Nanobody variants against a DUF3597 domain-containing protein

A surface that mixes aliphatic side chains, charges of both signs and exposed loop backbone requires a binder to bury nonpolar groups without stranding polar ones. Such a site on a DUF3597 domain-containing protein from Pseudomonadota was the target for a ranked series of nanobody (VHH) variants. All structures and binding changes described here were predicted by computation, and none was observed experimentally.

Target sequence: MDVVGKLEDLAARHPEKLNWKTSIVDLLKLLDLDSSPQARKELAGELGCPPEKMGDSAQMNTWLHKAVLQKLAENGGNVPPELLH

Starting nanobody: EVQLVESGGGLVQPGRSLTLSCAASGFIFVFAAMGWYRQAPGKQRELVAAIHFGGIEYADSVKGRFTISRDNAKNSIYLQMNSLRPEDTALYYCAARDKTTGRTYWGQGTQVTVSS

Structure prediction before any mutation:
């Protein structure tokens, strides 16, 4: 099962309808991770977000969404390139 | 400060079942590739089962008898061992791999002994 297939399975069972493909908040909720603004900032720093993107939450969130998907793929899955913008 | 703590080992008769547990801390659990390895006396440590976000892998010798599972809320993995055989006797280790660094973290192991 690839990363997208697993995320779709989790989303189908989630009580809330989550737009995980486009929203970092919803992706983190789907993964049962803290999705608060402070938690996102801490995670972005841990994953190596460039400092120039840390000061703009839209840029940080876009970077973080891609980074989380890439991190999941590193542990044994594939992510279509279209989701890694 | 990665910690892996195994439990659930014991002495059982052939054909019976055991469930091993591994509680993990010190890393973001959903990103981890984790698994169970075993080492019998005089043998090399071998992979039994691995689990990561995208899939599960088993050693051929345990397919159909052992099941690995994952509970993200408890930061734990499990190994359900059914139809146990004497050759399953080994020290069973929980392991977590960080593919970014290539580092593998090991628990202390839990003994499983299958004897008639």
């Amino acid at each position: 099962m690839d990363v997208v297939g697993k995320l779709e399975d989790l989303a189908a069972r989630h009580p809330e309808k989550l737009n995980w493909k486009t929203s970092i908040v919803d992706l983190l909720k789907l993964l049962d991770l803290d999705s608060s603004p402070q938690a996102r900032k801490e995670l972005a720093g841990e994953l190596g977000c460039p400092p120039e993107k840390m000061g703009d939450s839209a840029q940080m969130n876009t970077w973080l969404h891609k980074a989380v998907l890439q991190k999941l793929a590193e542990n044994g899955g594939n992510v279509p390139p279209e989701l890694l913008h | 400060e990665v910690q892996l703590v195994e439990s659930g080992g014991g002495l059982v008769q052939p054909g019976r079942s055991l469930t091993l547990s591994c509680a993990a801390s010190g890393f973001i659990f959903v990103f981890a590739a984790m698994g169970w390895y075993r080492q019998a006396p005089g043998k090399q440590r071998e992979l039994v089962a691995a689990i990561h976000f995208g899939g599960i892998e088993y050693a051929d010798s345990v397919k159909g008898r052992f099941t690995i599972s994952r509970d993200n809320a408890k930061n734990s993995i499990y190994l359900q061992m059914n139809s146990l055989r004497p050759e399953d006797t080994a020290l069973y280790y929980c392991a977590a791999r960080d593919k970014t660094t290539g580092r593998t973290y090991w628990g202390q192991g839990t003994q499983v002994t299958v004897s008639s």

Residues were numbered sequentially along each chain, without an antibody scheme. Each candidate was made from and compared with the baseline, the best design up to that point.

The first candidate combined p.Ala32His in CDR1 with p.His52Thr and p.Phe53Met in CDR2. Binder Ala32 had grazed target Asn75, His52 had hydrogen-bonded to the backbone of target Asn75 and Gly76, and Phe53 had rested on a helical patch formed by target Val3, Lys6, Leu7, Leu10, Leu31 and Leu72. Predicted binding was weaker, and the starting design was kept. No reliable pose emerged, although methionine may have covered the largely nonpolar patch less well than a flat ring.

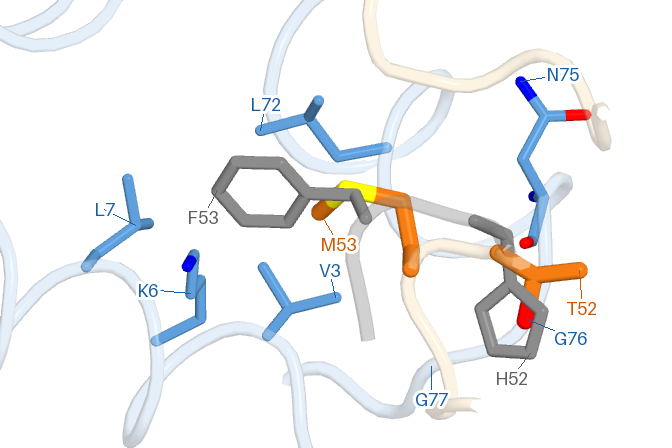
Mutations p.Phe53Met and p.His52Thr are laid onto the earlier pose, with old side chains gray, new ones orange and target residues, including Leu7, Leu72 and Asn75, blue. Dashes in these pictures mark polar contacts in a single prediction; only those that persist from model to model count as bonds in the text.

The second candidate carried p.Phe31Leu, p.Ala33Ile and p.His52Ser. In CDR1, Phe31 had packed against target Val68, Lys71 and Leu72, while Ala33 had scarcely reached target Asn75, a partner of binder His52. Predicted affinity rose sharply, and all three mutations were carried forward. In a shifted pose, binder Leu31 retained target Lys71 and Leu72, Ile33 met target Asn75, Val79 and Leu84, and Ser52 hydrogen-bonded to the backbone of target Gly76 and Gly77. Two smaller side chains may have let the binder reseat while isoleucine added nonpolar contact, but their contributions were not separated.

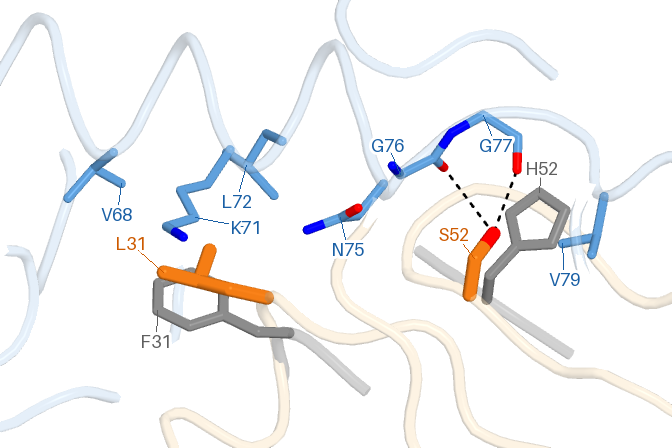
Mutations p.Phe31Leu and p.His52Ser are shown with target Lys71, Leu72, Gly76 and Gly77.

Next came p.Phe27Arg, p.Ile33Tyr and p.Phe53Trp. Binder Phe27 had brushed target Glu46, Ile33 had lain against target Asn75, Val79 and Leu84, and Phe53 had covered the helical patch. This candidate had lower predicted affinity and was set aside. Binder Arg27 made a backbone hydrogen bond with target Glu46, and Tyr33 bonded to the backbone of target Gly77, but Trp53 lost target Val3, Leu7 and Leu31. The larger indole possibly fitted the patch poorly.

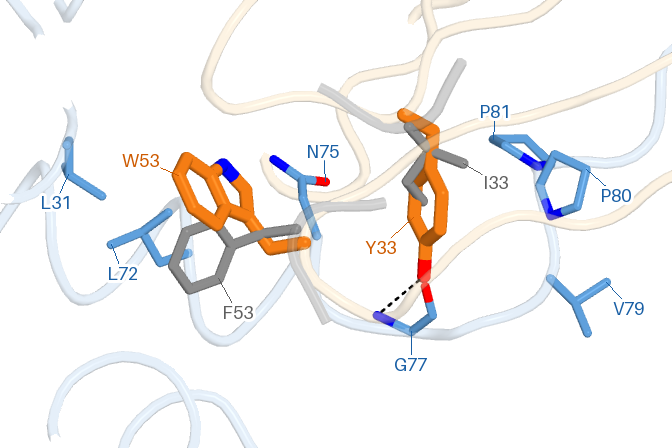
Mutations p.Phe53Trp and p.Ile33Tyr appear beside target Leu31, Leu72, Gly77 and Val79.

The single mutation p.Ile28Arg replaced a CDR1 residue that had packed against target Leu43 and Glu46. Predicted binding was stronger, making this the baseline. The arginine only skimmed target Leu33, Leu43 and Glu46, while framework Asn72 of the binder gained a hydrogen bond to the backbone of target Leu31. The arginine's own contacts did not explain the gain.

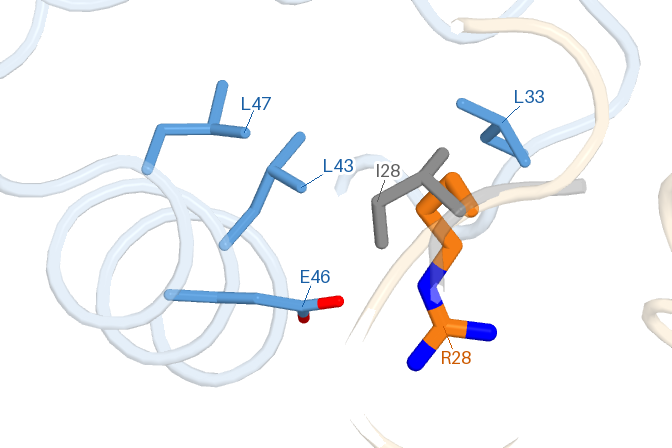
Mutation p.Ile28Arg is shown near target Leu33, Leu43 and Glu46.

In CDR3, p.Arg97Thr, p.Asp98Tyr and p.Thr100Tyr were made together. Binder Arg97 had lightly touched target Asn75, Leu83 and Leu84. Asp98 had formed a salt bridge with target Lys71 and a hydrogen bond to target Asn75, and binder Thr100 had hydrogen-bonded to the same lysine. Predicted affinity fell steeply, so the baseline stood. The complex could not be modelled with confidence, but replacing the lysine's small polar partners with bulky rings was a plausible cause.

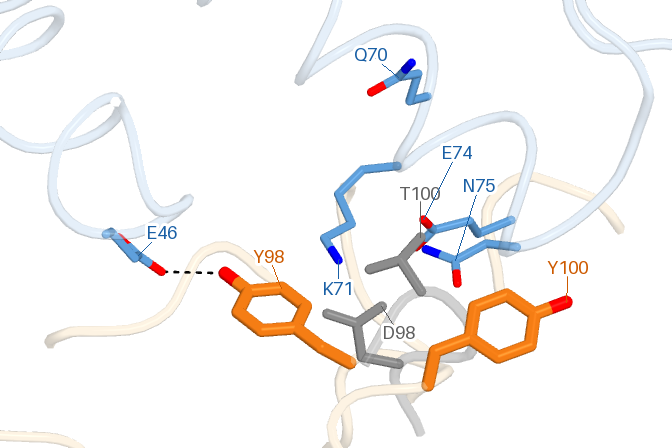
Mutations p.Thr100Tyr and p.Asp98Tyr are drawn with target Lys71, Glu74 and Asn75.

Mutation p.Ile33Gln put an amide where isoleucine had contacted target Asn75 and Val79. The result was weaker predicted binding, and isoleucine stayed. Glutamine kept both contacts and added a hydrogen bond to the backbone of target Gly77, while binder Phe53 lost target Gly76. The new bond may not have repaid the cost of removing water from the amide.

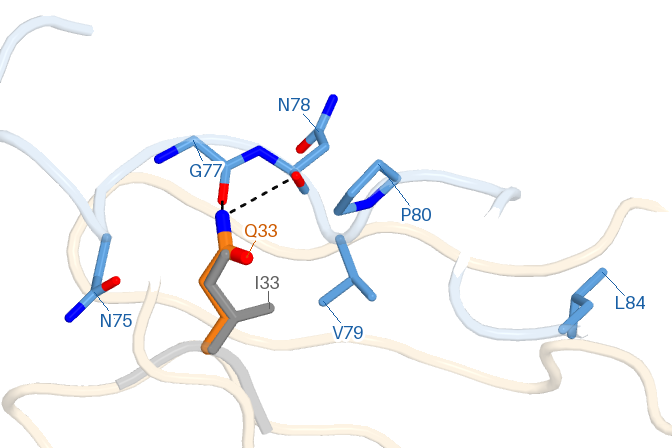
Mutation p.Ile33Gln appears with target Asn75, Gly77 and Val79.

With p.Arg28Trp, an indole replaced the arginine that had skimmed target Leu33, Leu43 and Glu46. Predicted affinity was lower, and arginine was retained. Tryptophan found no stable contact with the target, so its large surface presumably offered nothing in exchange.

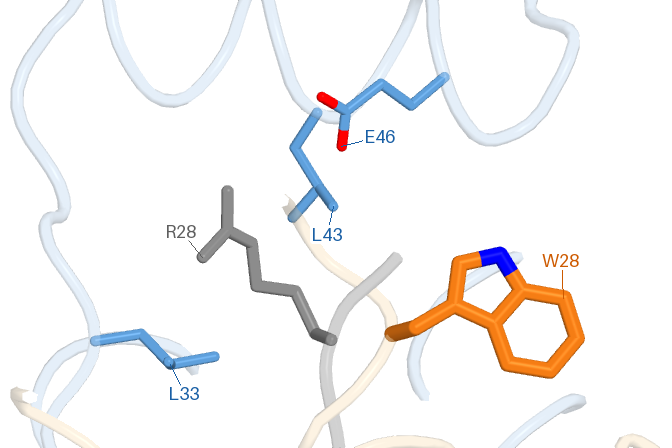
Mutation p.Arg28Trp is drawn near target Leu33, Leu43 and Glu46.

The pair p.Arg97Met and p.Asp98Trp altered the arginine near target Leu83 and the aspartate bridged to target Lys71. Predicted binding was much weaker, and neither was kept. Binder Met97 packed against target Leu83, but Trp98 merely grazed target Asn75, and binder Thr100 lost its hold on the lysine. The loss of polar pairing around that lysine probably outweighed the added packing.

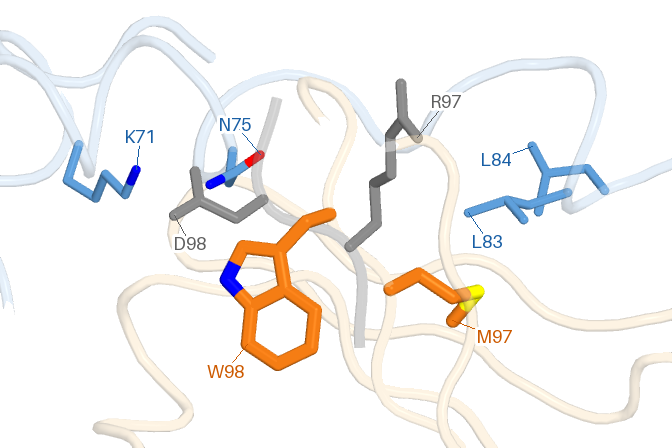
Mutations p.Asp98Trp and p.Arg97Met are shown with target Lys71, Asn75 and Leu83.

Mutation p.Asp98Gln alone exchanged that acidic partner of target Lys71 and Asn75 for a longer, neutral amide. A large fall in predicted affinity left the baseline in place. Glutamine made neither the salt bridge nor the hydrogen bond, and only brushed target Asn75. This isolated the importance of binder Asp98, most likely for its charge and reach.

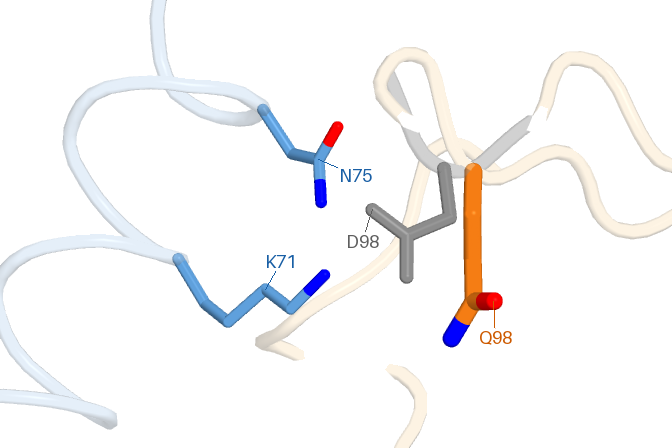
Mutation p.Asp98Gln appears beside target Lys71 and Asn75.

The tenth candidate joined p.Phe29Val to p.Thr100Glu. Binder Phe29 had made no lasting target contact, whereas Thr100 had hydrogen-bonded to target Lys71 and packed against it and target Glu74. Predicted affinity was much higher, and both mutations entered the baseline. Binder Glu100 joined Asp98 in salt-bridging the lysine, despite the nearby negative charge of target Glu74, and binder Val29 remained out of steady contact. The added ion pair may have helped, but an indirect effect of valine on CDR1 could not be excluded.

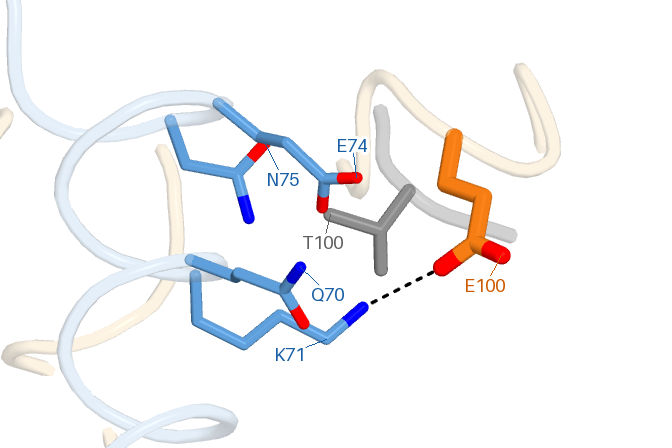
Mutation p.Thr100Glu is shown with target Gln70, Lys71, Glu74 and Asn75.

Mutations p.Phe53Tyr, p.Asp98Tyr and p.Lys99His changed the ring on the helical patch, the aspartate paired with target Lys71, and a lysine lying against target Pro80. Predicted binding weakened, and the candidate was dropped. Binder Tyr53 reproduced the contacts of phenylalanine, while Tyr98 packed against target Lys71 and binder His99 hydrogen-bonded to it. The missing aspartate salt bridge was the likeliest cost, perhaps cushioned by binder Glu100.

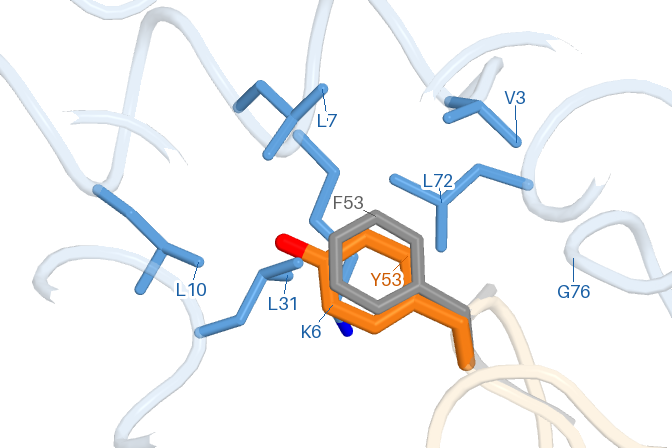
Mutation p.Phe53Tyr is drawn among target Val3, Lys6, Leu7, Leu10, Leu31 and Leu72.

Another candidate combined p.Leu31Gln, p.Ile33Arg and p.Lys99His. Binder Leu31 had packed against target Lys71 and Leu72, and binder Ile33 and Lys99 had both contacted target Asn75 and Pro80. Predicted affinity was far lower, and the baseline held. No dependable pose was obtained, though burying an amide and a charge in place of aliphatic groups may have been costly.

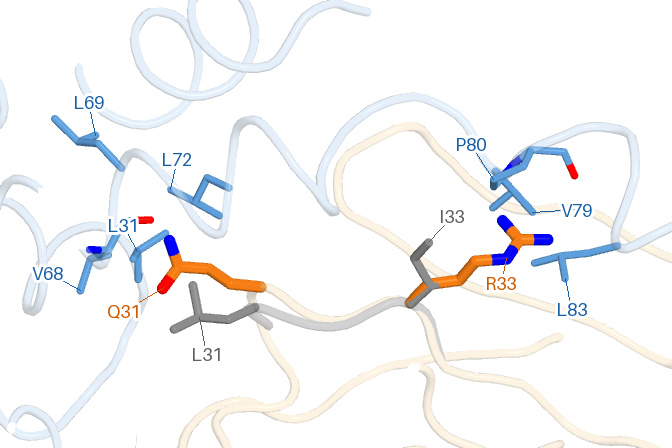
Mutations p.Leu31Gln and p.Ile33Arg are laid onto the earlier pose near target Leu72, Val79 and Pro80.

Mutations p.Leu31Ile, p.Ala50Pro and p.Phe53His replaced the leucine on target Lys71 and Leu72, an alanine on target Val79 and the ring on the helical patch. Much weaker predicted binding ruled the set out. The pose was too uncertain to assign contacts. A more polar ring, altered branching or backbone strain from proline could each have contributed.

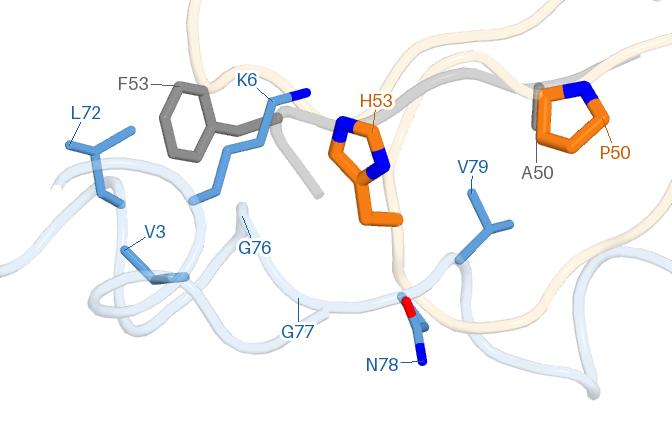
Mutations p.Phe53His and p.Ala50Pro are laid onto the earlier pose beside target Val3, Lys6, Leu72 and Val79.

Mutation p.Ser52Gly removed a side chain that had touched target Gly76 and hydrogen-bonded to the backbone of target Gly77. Predicted affinity fell sharply, and serine was retained. Glycine made only glancing contact with target Asn75 and Val79, and binder Ile33, Phe53 and Glu57 each lost an interaction. Serine therefore seemed to help hold CDR2 against the target loop, and glycine may also have added flexibility.

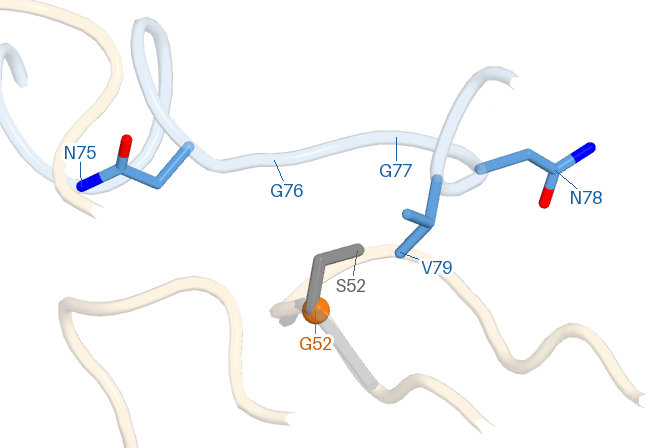
Mutation p.Ser52Gly appears with target Asn75 through Val79.

Mutation p.Arg28Pro replaced an arginine that, in the current baseline, packed against target Leu43 and formed a salt bridge with target Glu46. Predicted affinity was essentially unchanged, and arginine stayed. Proline lay against target Leu33 and Leu43, while binder Phe27 gained target Leu47 and Lys71. Nonpolar packing apparently could substitute for the ion pair here.

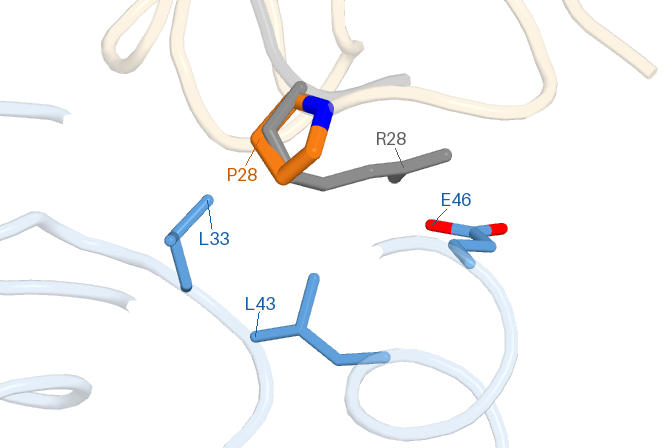
Mutation p.Arg28Pro is shown beside target Leu33, Leu43 and Glu46.

The pair p.Ser52Asp and p.Arg97Tyr changed the serine bonded to target Gly77 and the arginine now resting on target Leu83. Predicted binding was weaker, so neither was adopted. Binder Tyr97 kept the leucine contact, whereas Asp52 packed against target Asn75 and Gly76 without the hydrogen bond. A carboxylate, unable to donate such a bond and costly to bury, probably suited this loop less well than a hydroxyl.

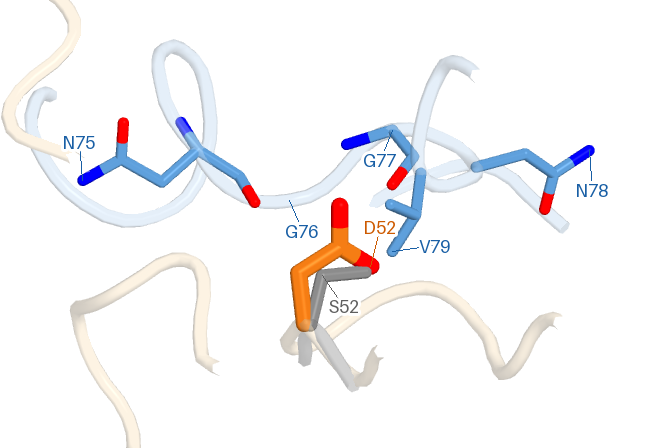
Mutation p.Ser52Asp is drawn with target Asn75, Gly76 and Gly77.

Mutations p.Leu31Tyr and p.Glu57Tyr put phenols where leucine had met target Lys71 and Leu72, and glutamate target Val79 and Leu84. Predicted affinity fell a long way, leaving the baseline unchanged. Both tyrosines preserved those contacts, and binder Tyr31 also reached target Glu46 and Leu47. However, binder Asp98 lost its salt bridge and Ser52 its packing on target Gly76, suggesting that the extra bulk displaced more valuable interactions.

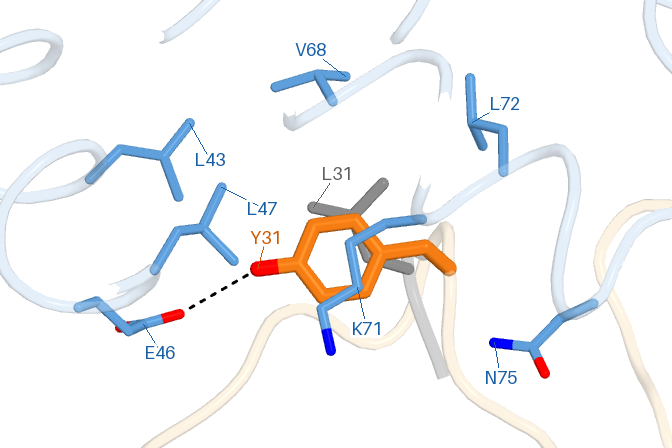
Mutation p.Leu31Tyr appears among target Glu46, Leu47, Lys71 and Leu72.

Mutations p.Lys99Gly and p.Glu100Ser shortened the lysine on target Pro80 and the glutamate bridged to target Lys71. Predicted binding was about the same, and the baseline was kept. Binder Gly99 preserved a backbone hydrogen bond to target Asn75, and Ser100 packed against target Glu74. The glutamate's salt bridge thus appeared dispensable in this combination, perhaps because its repulsion from target Glu74 disappeared too.

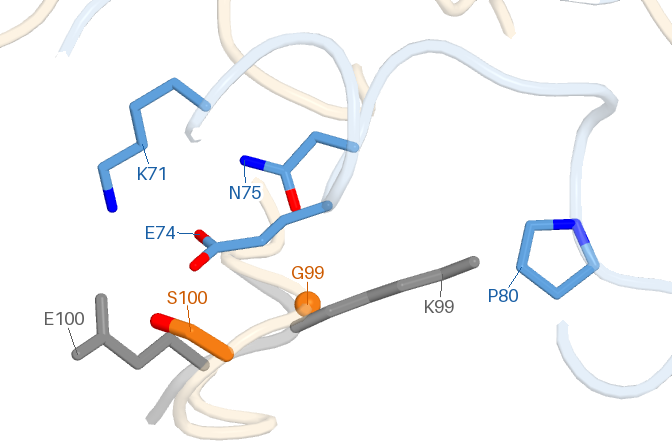
Mutations p.Lys99Gly and p.Glu100Ser are shown with target Lys71, Glu74, Asn75 and Pro80.

The best design overall was the tenth candidate, with far higher predicted affinity than the start and a confidently modelled interface. It carried p.Ile28Arg, p.Phe29Val, p.Phe31Leu, p.Ala33Ile, p.His52Ser and p.Thr100Glu.

Final nanobody: EVQLVESGGGLVQPGRSLTLSCAASGFRVVLAIMGWYRQAPGKQRELVAAISFGGIEYADSVKGRFTISRDNAKNSIYLQMNSLRPEDTALYYCAARDKETGRTYWGQGTQVTVSS

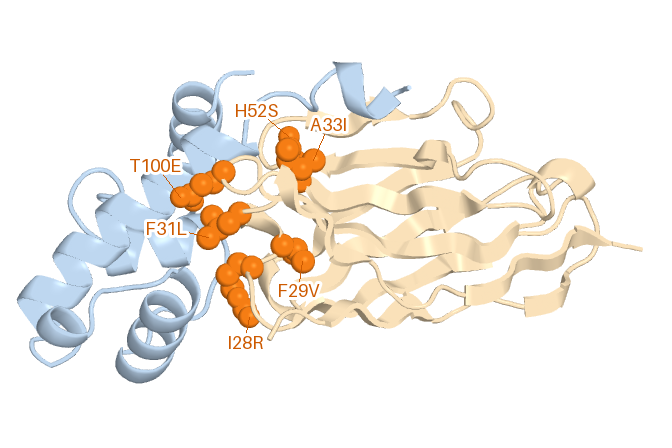
The whole final complex is shown with the target pale blue, the binder pale orange and side chains that differ from the start as orange spheres.

Taken together, the predictions favored phenylalanine at binder position 53 on the nonpolar helical patch, leucine at 31 against target Lys71 and Leu72, and isoleucine at 33 beside target Asn75 and the following loop. The preferences at 31 and 53 rested on combined mutations. Single mutations gave the firmest support to two short polar residues, binder Ser52 for the backbone of target Gly77 and binder Asp98 for target Lys71 and Asn75. Binder position 28 accepted arginine or proline, and positions 99 and 100 tolerated a joint change to small residues.

The predictions disfavored removing the charge at binder position 98 or the hydroxyl at 52, polar replacements at 33, and tryptophan at 28. Candidates with tyrosine at 31 or tryptophan at 53 also had lower predicted affinity. Moderately sized nonpolar side chains that left the serine and aspartate interactions intact were generally favored over larger ones that reached more of the target.